# Shaping a nanobody against a pomegranate DUF4219 protein

The starting design is a nanobody that sits against a largely helical patch of a DUF4219 domain-containing protein from Punica granatum.

Target: MEAGSSSFPSMAPPMFDGENYQAWVVKMIAYMEGCDLWEVLENDYEVAPLHENPTMNQIKYYKEMTTRKAKVKSCLFATVSPTIFTRIMRYGSAKAIWDFLKSEYEID

Starting nanobody: QVQLQESGGGLVQPGGSLRLSCAASGRGANSNYMSWFRQAPGKEREFVAVAVKIFGIKFYADSVQGRFTVSRDDAKNTVYLQMNSLKPEDTAVYYCAITLDSGGGRAEFYWGQGTQVTVSA

Predicted complex (target, then binder):
């Protein structure tokens, strides 16, 4: 993969198929830190809806912040098996997905 | 507010091919997540494929992996499903879906009306 121009980061995320959560979670956190995505998931910031007649700067900020949240969620989609994907696609945020994976798989 | 219109369904023989299209319009039409589901008679709606805009991610259900290809044309807010090597068990109503991030616990799904695909000799 070419760095900086690929549709996916130059390193593939660690794959999670439901086994060995403890090993996977350590690798996945490191992966997201390396992609500058962990802070977005950890802070789980809210993006206020745009008001009527927003300025160009307000539109730019909204798009940047919502795009970063979408990147983290998409990264979590990329790290899981198809079976797990069907279980997590119903969640509305990366934080909800992360919490689900922890609650479902951490105990083993 | 988002509206989804599927097309391209029909009757086809086993081993045949079909290409489904789903055009999205309205607020939210340029969603990061555009997906296909299907519902066979007497069964629950099941996931088929998703095309994620960010990173170009594509996922498929195990039952269609290698036979179906999902793609999207973001200039037209349209998602496609190329279905090859069709089997009788692929017979179902196929639904297009857009998922919008809600920021909460559950995603908001918006569905089309569906298009019938029938695979029979």
């Amino acid at each position: 993969m070419e760095a900086g121009s690929s549709s996916f980061p130059s390193m593939a995320p660690p794959m999670f198929d439901g086994e060995n959560y403890q090993a996977w979670v350590v690798k996945m956190i490191a992966y997201m830190e390396g992609c500058d995505l962990w802070e977005v998931l950890e802070n789980d910031y809210e993006v206020a809806p745009l008001h009527e007649n927003p300025t160009m700067n307000q539109i730019k900020y909204y798009k940047e912040m919502t795009t970063r949240k979408a990147k983290v969620k998409s990264c979590l989609f990329a790290t899981v098996s198809p079976t797990i994907f069907t279980r997590i696609m119903r969640y509305g945020s990366a934080k909800a997905i992360w919490d689900f994976l922890k609650s479902e798989y951490e105990i083993d | 507010q988002v509206q989804l219109q599927e097309s391209g369904g029909g009757l086809v023989q086993p081993g045949g091919s079909l290409r489904l299209s789903c055009a999205a319009s309205g607020r939210g039409a340029n969603s990061n997540y555009m997906s296909w589901f299907r519902q066979a008679p007497g069964k629950e709606r099941e996931f088929v494929a998703v095309a994620v805009k960010i990173f170009g991610i594509k996922f498929y259900a195990d039952s269609v992996q290698g036979r179906f290809t999902v793609s999207r044309d973001d200039a037209k807010n349209t998602v496609y499903l190329q279905m090859n090597s069709l089997k009788p068990e692929d017979t179902a109503v196929y639904y297009c879906a857009i998922t919008l991030d809600s920021g909460g616990g559950r995603a908001e799904f918006y569905w089309g009306q569906g298009t019938q695909v029938t695979v029979s000799a």

With each chain numbered sequentially, the binder's CDR1 and CDR2 lie along target residues A70 to F85, its framework F37 and F47 cover target M89, and its CDR3 hydrogen-bonds to the backbone of target R90 and G92. All structures and binding changes here come from a computational model, not from measurement. Each round makes swaps in the parent, the best binder so far.

## D101G, S102P, G104I and G105D

What happens when CDR3 gives up D101's salt bridge to target K73, S102, which bonds to target G92, and two glycines grazing that loop?

Predicted binding is greatly reduced, and no reliable pose emerges. The lost charge or altered backbone flexibility could be responsible.

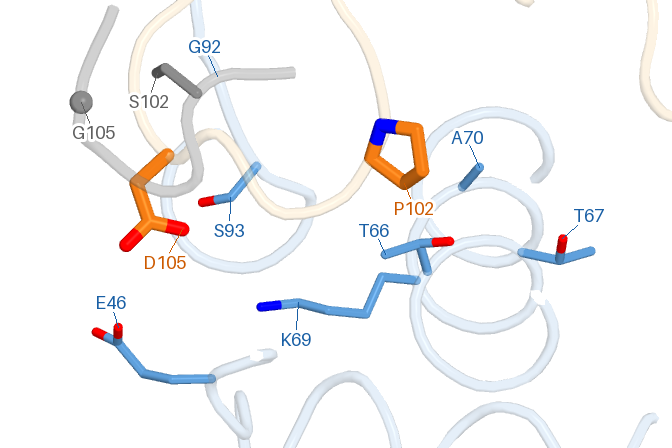
G105D and S102P overlaid on the parent's pose near target K69, G92 and S93, with old side chains gray, new ones orange and target residues blue. The close-ups each come from a single predicted structure, whose polar contacts are dashed; a bond that most other predictions lack is treated as absent in the text.

## I54L, G104R, G105V and R106Y

I54 rests on target A70, K71 and S74, while the other three skim the target loop around G92. How do these replacements fare?

Predicted binding is essentially unchanged, so the parent stays. L54 loses target S74, while V105 and Y106 settle against target Y91, perhaps offsetting that loss.

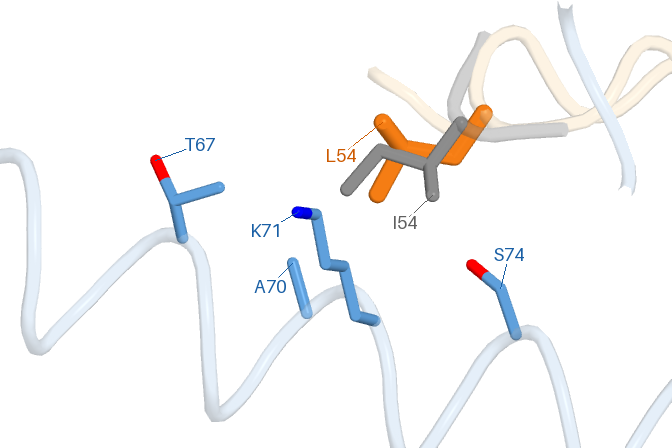
I54L beside target A70, K71 and S74.

## V52I and G105E

What comes of enlarging V52, which only brushes target S74 and F77, and G105, which brushes the target's G92 loop?

The pair is expected to help and becomes the parent. I52 packs against target F77, E105 makes a backbone hydrogen bond to target G92, and binder G104 bonds to target G92 and S93. Either better filling or better loop pairing could explain the gain.

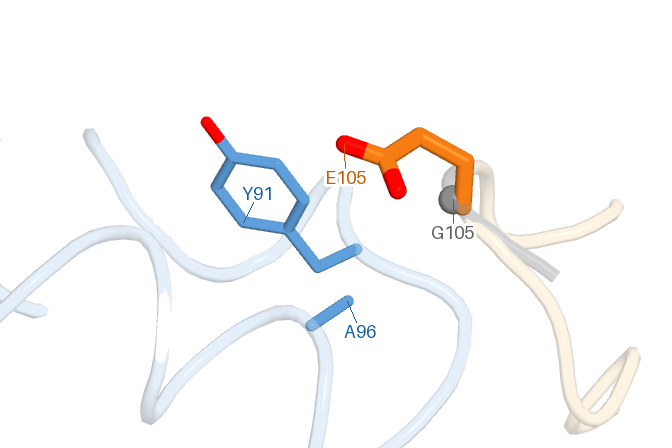
G105E near target Y91 and A96.

## Y33S, I52M, F59W and S102N

Y33, I52 and F59 all touch target F77, and S102 bonds to target G92. What if all four change?

This is a far poorer predicted binder, with no dependable pose. Reshaping so much of the packing around target F77 may be the cause.

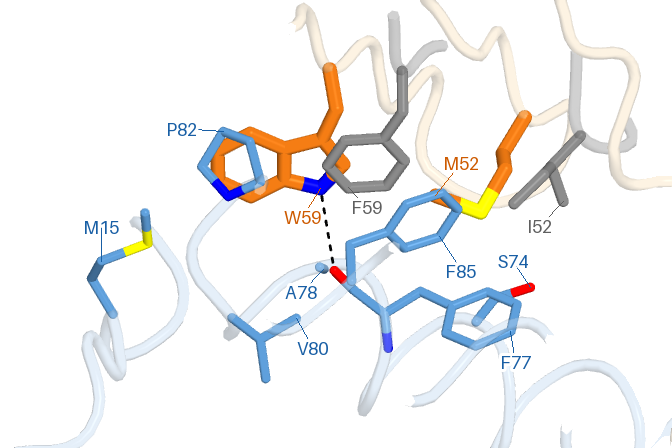
F59W and I52M around target F77, P82 and F85.

## F55Y, G103L and E105Q

F55 lies against target S7, F8, P9, S74 and C75, while G103 and E105 bond to target G92. What do these swaps do?

They are expected to reduce affinity. Y55 keeps target F8, S74 and C75, but binder residues 103 to 105 lose their backbone bonds. Either site could account for the drop.

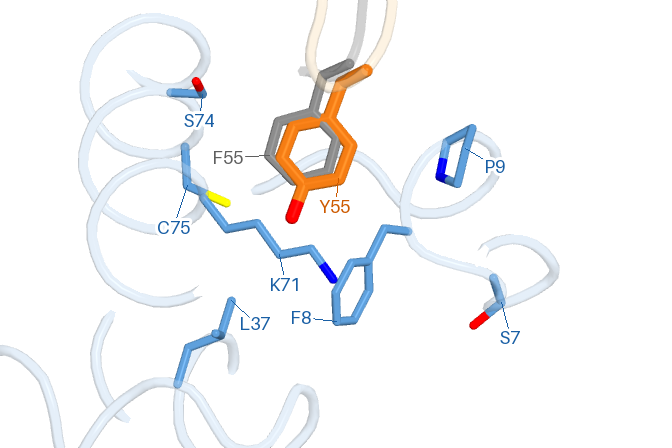
F55Y among target F8, S74 and C75.

## F55Q and F59Y

How does added polarity suit F55, beside target F8 and C75, and F59, against target F77, P82 and F85?

Predicted binding falls sharply, and the model cannot place the binder with confidence. Glutamine may suit the oily surface at target F8 poorly, though neither swap is isolated.

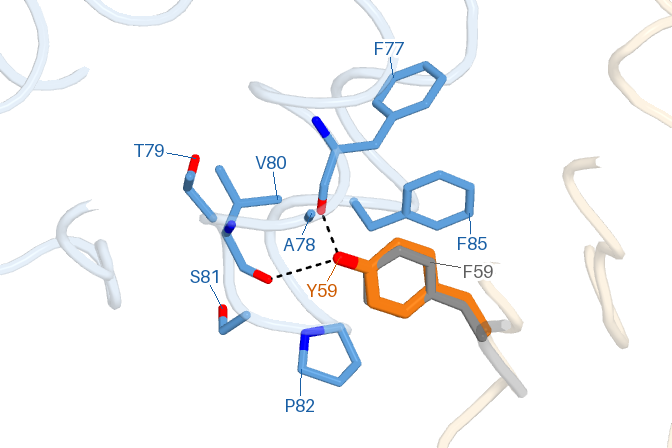
F59Y near target F77, P82 and F85.

## G56R, F59Y, S102T and R106K

G56 has no lasting contact, F59 covers target F77, P82 and F85, S102 bonds to target G92, and R106 sits near the like charge of target R90. What follows from changing them?

Predicted binding holds level, and the parent is kept. Y59 trades packing on target F85 for hydrogen bonds to the backbone of target F77, A78 and V80. Its tolerance here points to F55Q as the likelier problem in the previous round.

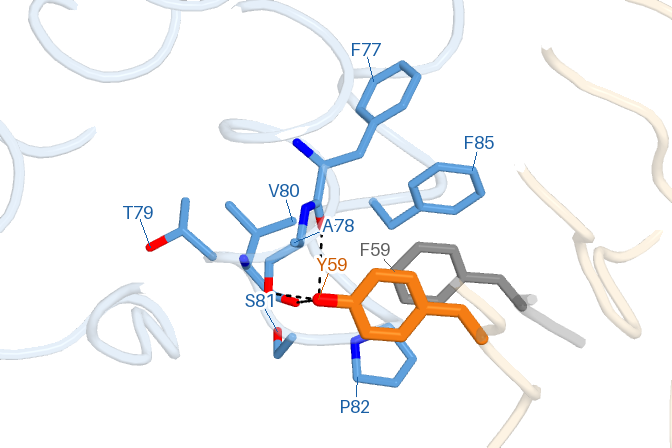
F59Y beside target F77, A78 and V80.

## Y33W, G56R, S102G and F109G

Y33 leans on target K73 and F77, G56 is free, S102 bonds to target G92, and F109 covers target M89. How does this set fare?

It is expected to be a much weaker binder, and its pose is uncertain. Crowding by tryptophan or loss of the F109 ring are plausible reasons.

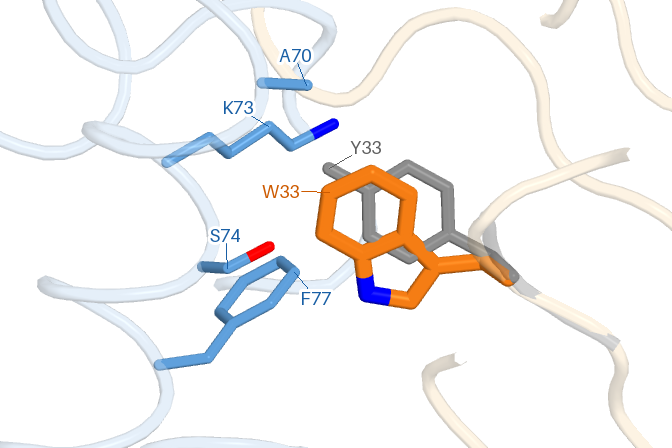
Y33W overlaid on the parent's pose near target K73 and F77.

## F109R

What if F109, which packs against target M89, alone becomes arginine?

The swap is expected to hurt badly. R109 hardly reaches the methionine. A charged group probably makes a poor cover for that hydrophobic side chain, especially beside the positive target R90.

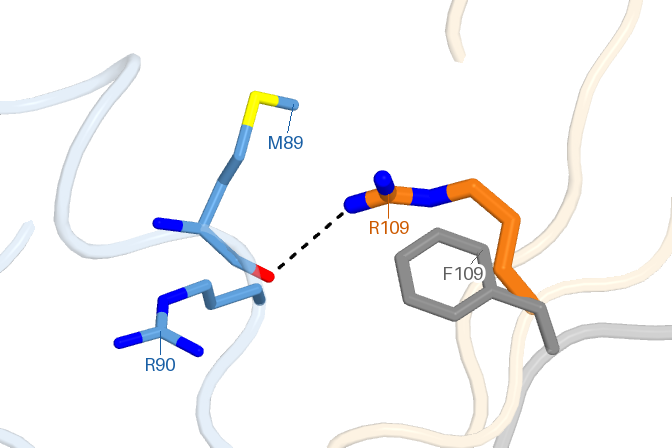
F109R next to target M89 and R90.

## Y33I

Y33 spans target K73 and F77. What does isoleucine do there?

Predicted binding is improved, and Y33I carries forward. I33 keeps target F77 and releases K73, suggesting that a compact hydrophobic side chain fits better than a large ring.

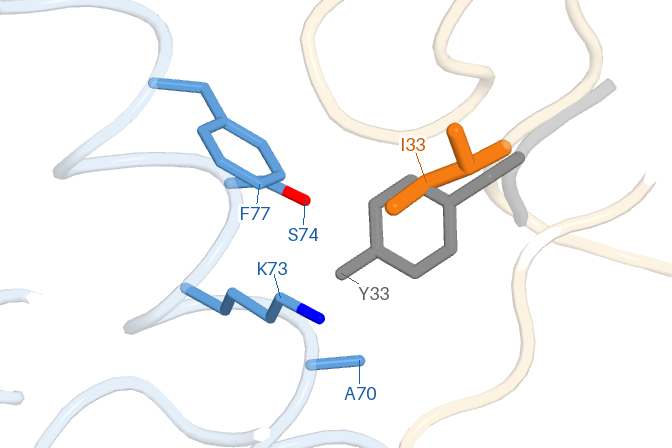
Y33I near target K73 and F77.

## G103S and R106I

G103 bonds to the backbone of target G92, and R106 grazes target R90 to G92. What does replacing both do?

Predicted affinity stays about the same, as does the parent. Binder residues 103 and 104 lose their backbone bonds, while binder A107 gains packing on target Y91, possibly compensating.

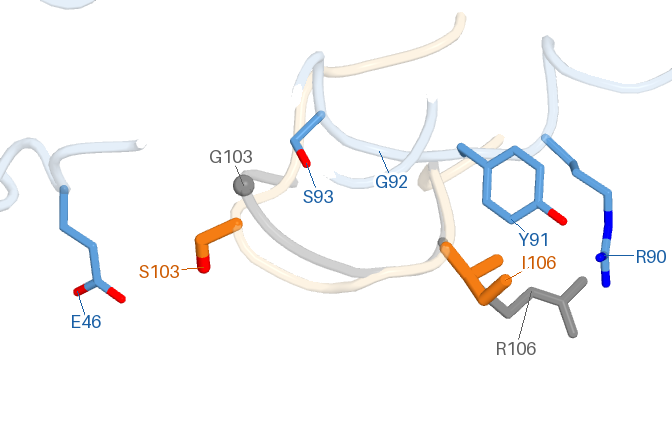
R106I and G103S near target E46, R90, Y91 and G92.

## G103S

And what if only G103, with its bond to target G92, changes?

Predicted binding is again unchanged, and the swap is not kept. The same bonds disappear, while binder F109 gains target R90. These particular bonds seem dispensable.

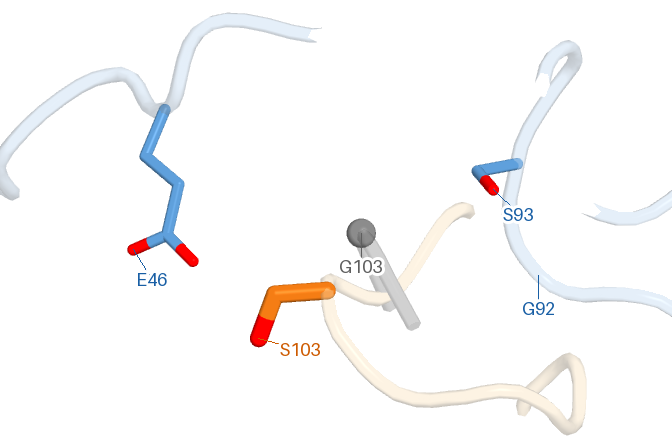
G103S near target E46, G92 and S93.

## F55L

Can leucine stand in for F55 against target F8, S74 and C75?

The variant is a poorer predicted binder. L55 holds target F8 and C75 but loses S74, so the broader phenylalanine ring probably fills this site better.

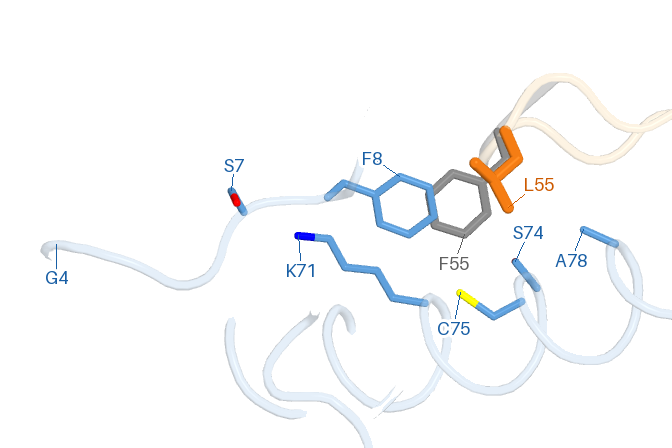
F55L among target F8, S74 and C75.

## N30D, S102T, G103S and R106I

N30 makes no lasting contact, S102 and G103 bond to target G92, and R106 skims target R90 to G92. What do these swaps do together?

They are expected to enhance affinity and form the new parent. I106 packs against target Y91, T102 keeps its bond, and binder F55 and F109 gain target K71 and R90, respectively. Since G103S with R106I makes no difference by itself, N30D or S102T presumably contributes, although D30 stays off the target.

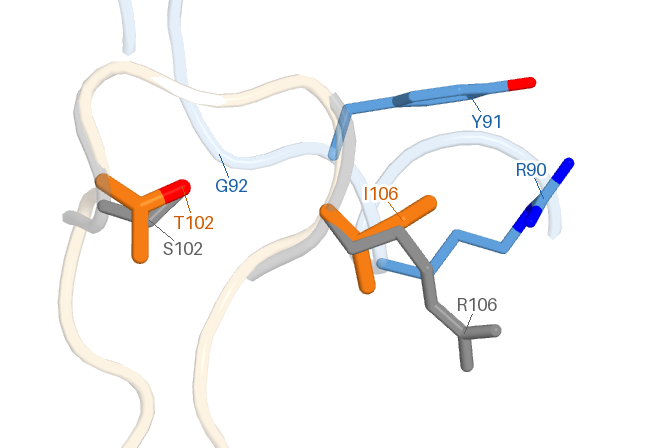
R106I and S102T along target R90, Y91 and G92.

## I52R and I54T

I52 touches target F77, and I54 touches target A70, K71 and S74. How do polar side chains fare here?

Predicted binding drops steeply, with no trustworthy pose. Burying a charge against target F77 is likely costly, and threonine offers less hydrophobic surface.

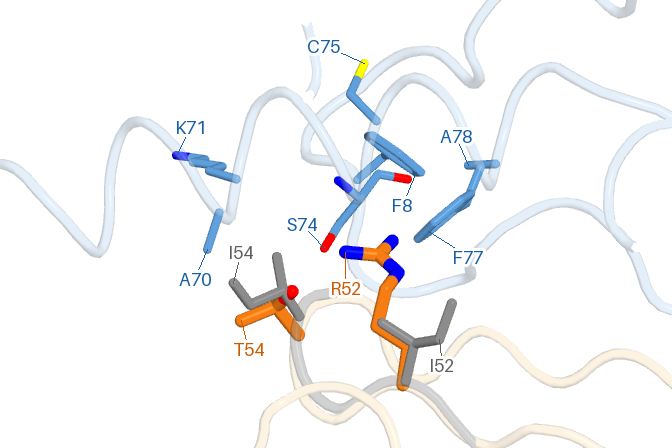
I52R and I54T overlaid on the parent's pose near target A70, K71, S74 and F77.

## F55K, T102I and A107S

F55 nestles among target F8, K71, S74 and C75, while T102 and A107 bond to target G92 and R90, respectively. What is the effect of changing them?

A far weaker binder is expected, and the pose is unresolved. Lysine near target F8 and the positive K71 is a likely culprit, though the other swaps may contribute.

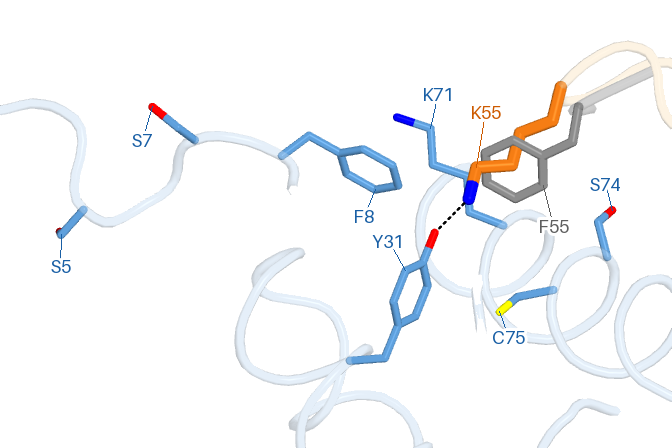
F55K near target F8, K71 and C75.

## S31A, T102N and E108K

Neither S31 nor E108 steadily touches the target, and T102 bonds to target G92. What does this trio change?

It gives a better predicted binder and is adopted. N102 moves onto target K69, binder L100 bonds to the backbone of target K73, and binder D101 exchanges its salt bridge for packing on target A70. Binder I57 gains target F77 as I33 loses it. CDR3 appears to reseat, but no single swap can be credited.

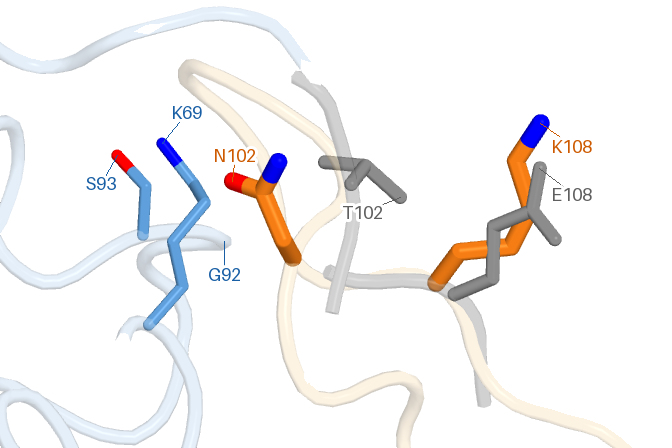
T102N and E108K, with target K69, G92 and S93.

## I106T

In this parent, I106 only skims target R90 to G92. Does threonine make a difference?

Predicted binding is much the same, so I106 stays. T106 touches just as lightly, consistent with a tolerant position at the interface's edge.

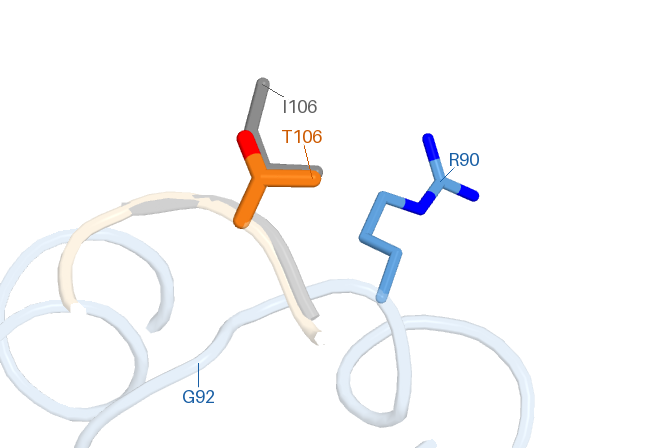
I106T near target R90 and G92.

## What this target wants

The best design overall comes from the S31A, T102N and E108K round. It carries N30D, S31A, Y33I, V52I, S102N, G103S, G105E, R106I and E108K, and is a far better predicted binder than the start, with a confidently modelled interface.

Final nanobody: QVQLQESGGGLVQPGGSLRLSCAASGRGADANIMSWFRQAPGKEREFVAVAIKIFGIKFYADSVQGRFTVSRDDAKNTVYLQMNSLKPEDTAVYYCAITLDNSGEIAKFYWGQGTQVTVSA

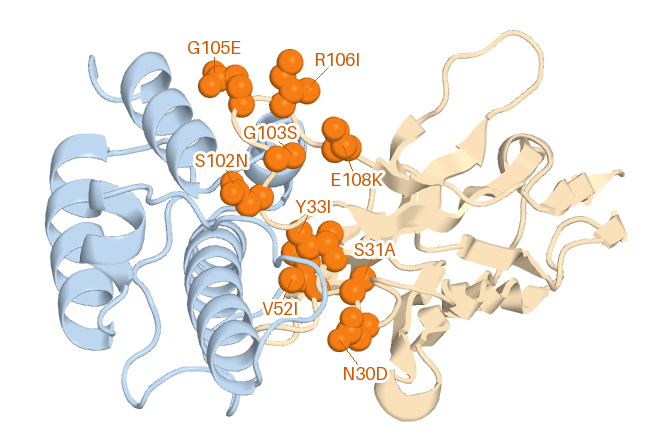
The final complex, with the target pale blue, the binder pale orange and side chains that differ from the start as orange spheres.

The predictions favor hydrophobic cover along the target's helices. Binder I54 and F55 meet target K71 and S74, binder I52, I57 and F59 surround target F77, and binder F37, F47 and V50 cover target F85 and M89. Phenylalanine is preferred at binder position 55 and isoleucine over tyrosine at 33, while 59 appears to accept tyrosine.

CDR3 is favored when it lies along the backbone of target R90 to S93 and reaches target K69 to K73. It does so largely through backbone hydrogen bonds, with latitude in the side chains at binder positions 103 and 106.

The predictions argue against arginine at binder position 109, even though F109 is not among the final design's main contacts. With less certainty, because those swaps come in groups, they also disfavor polar or charged side chains at binder positions 52, 54 and 55.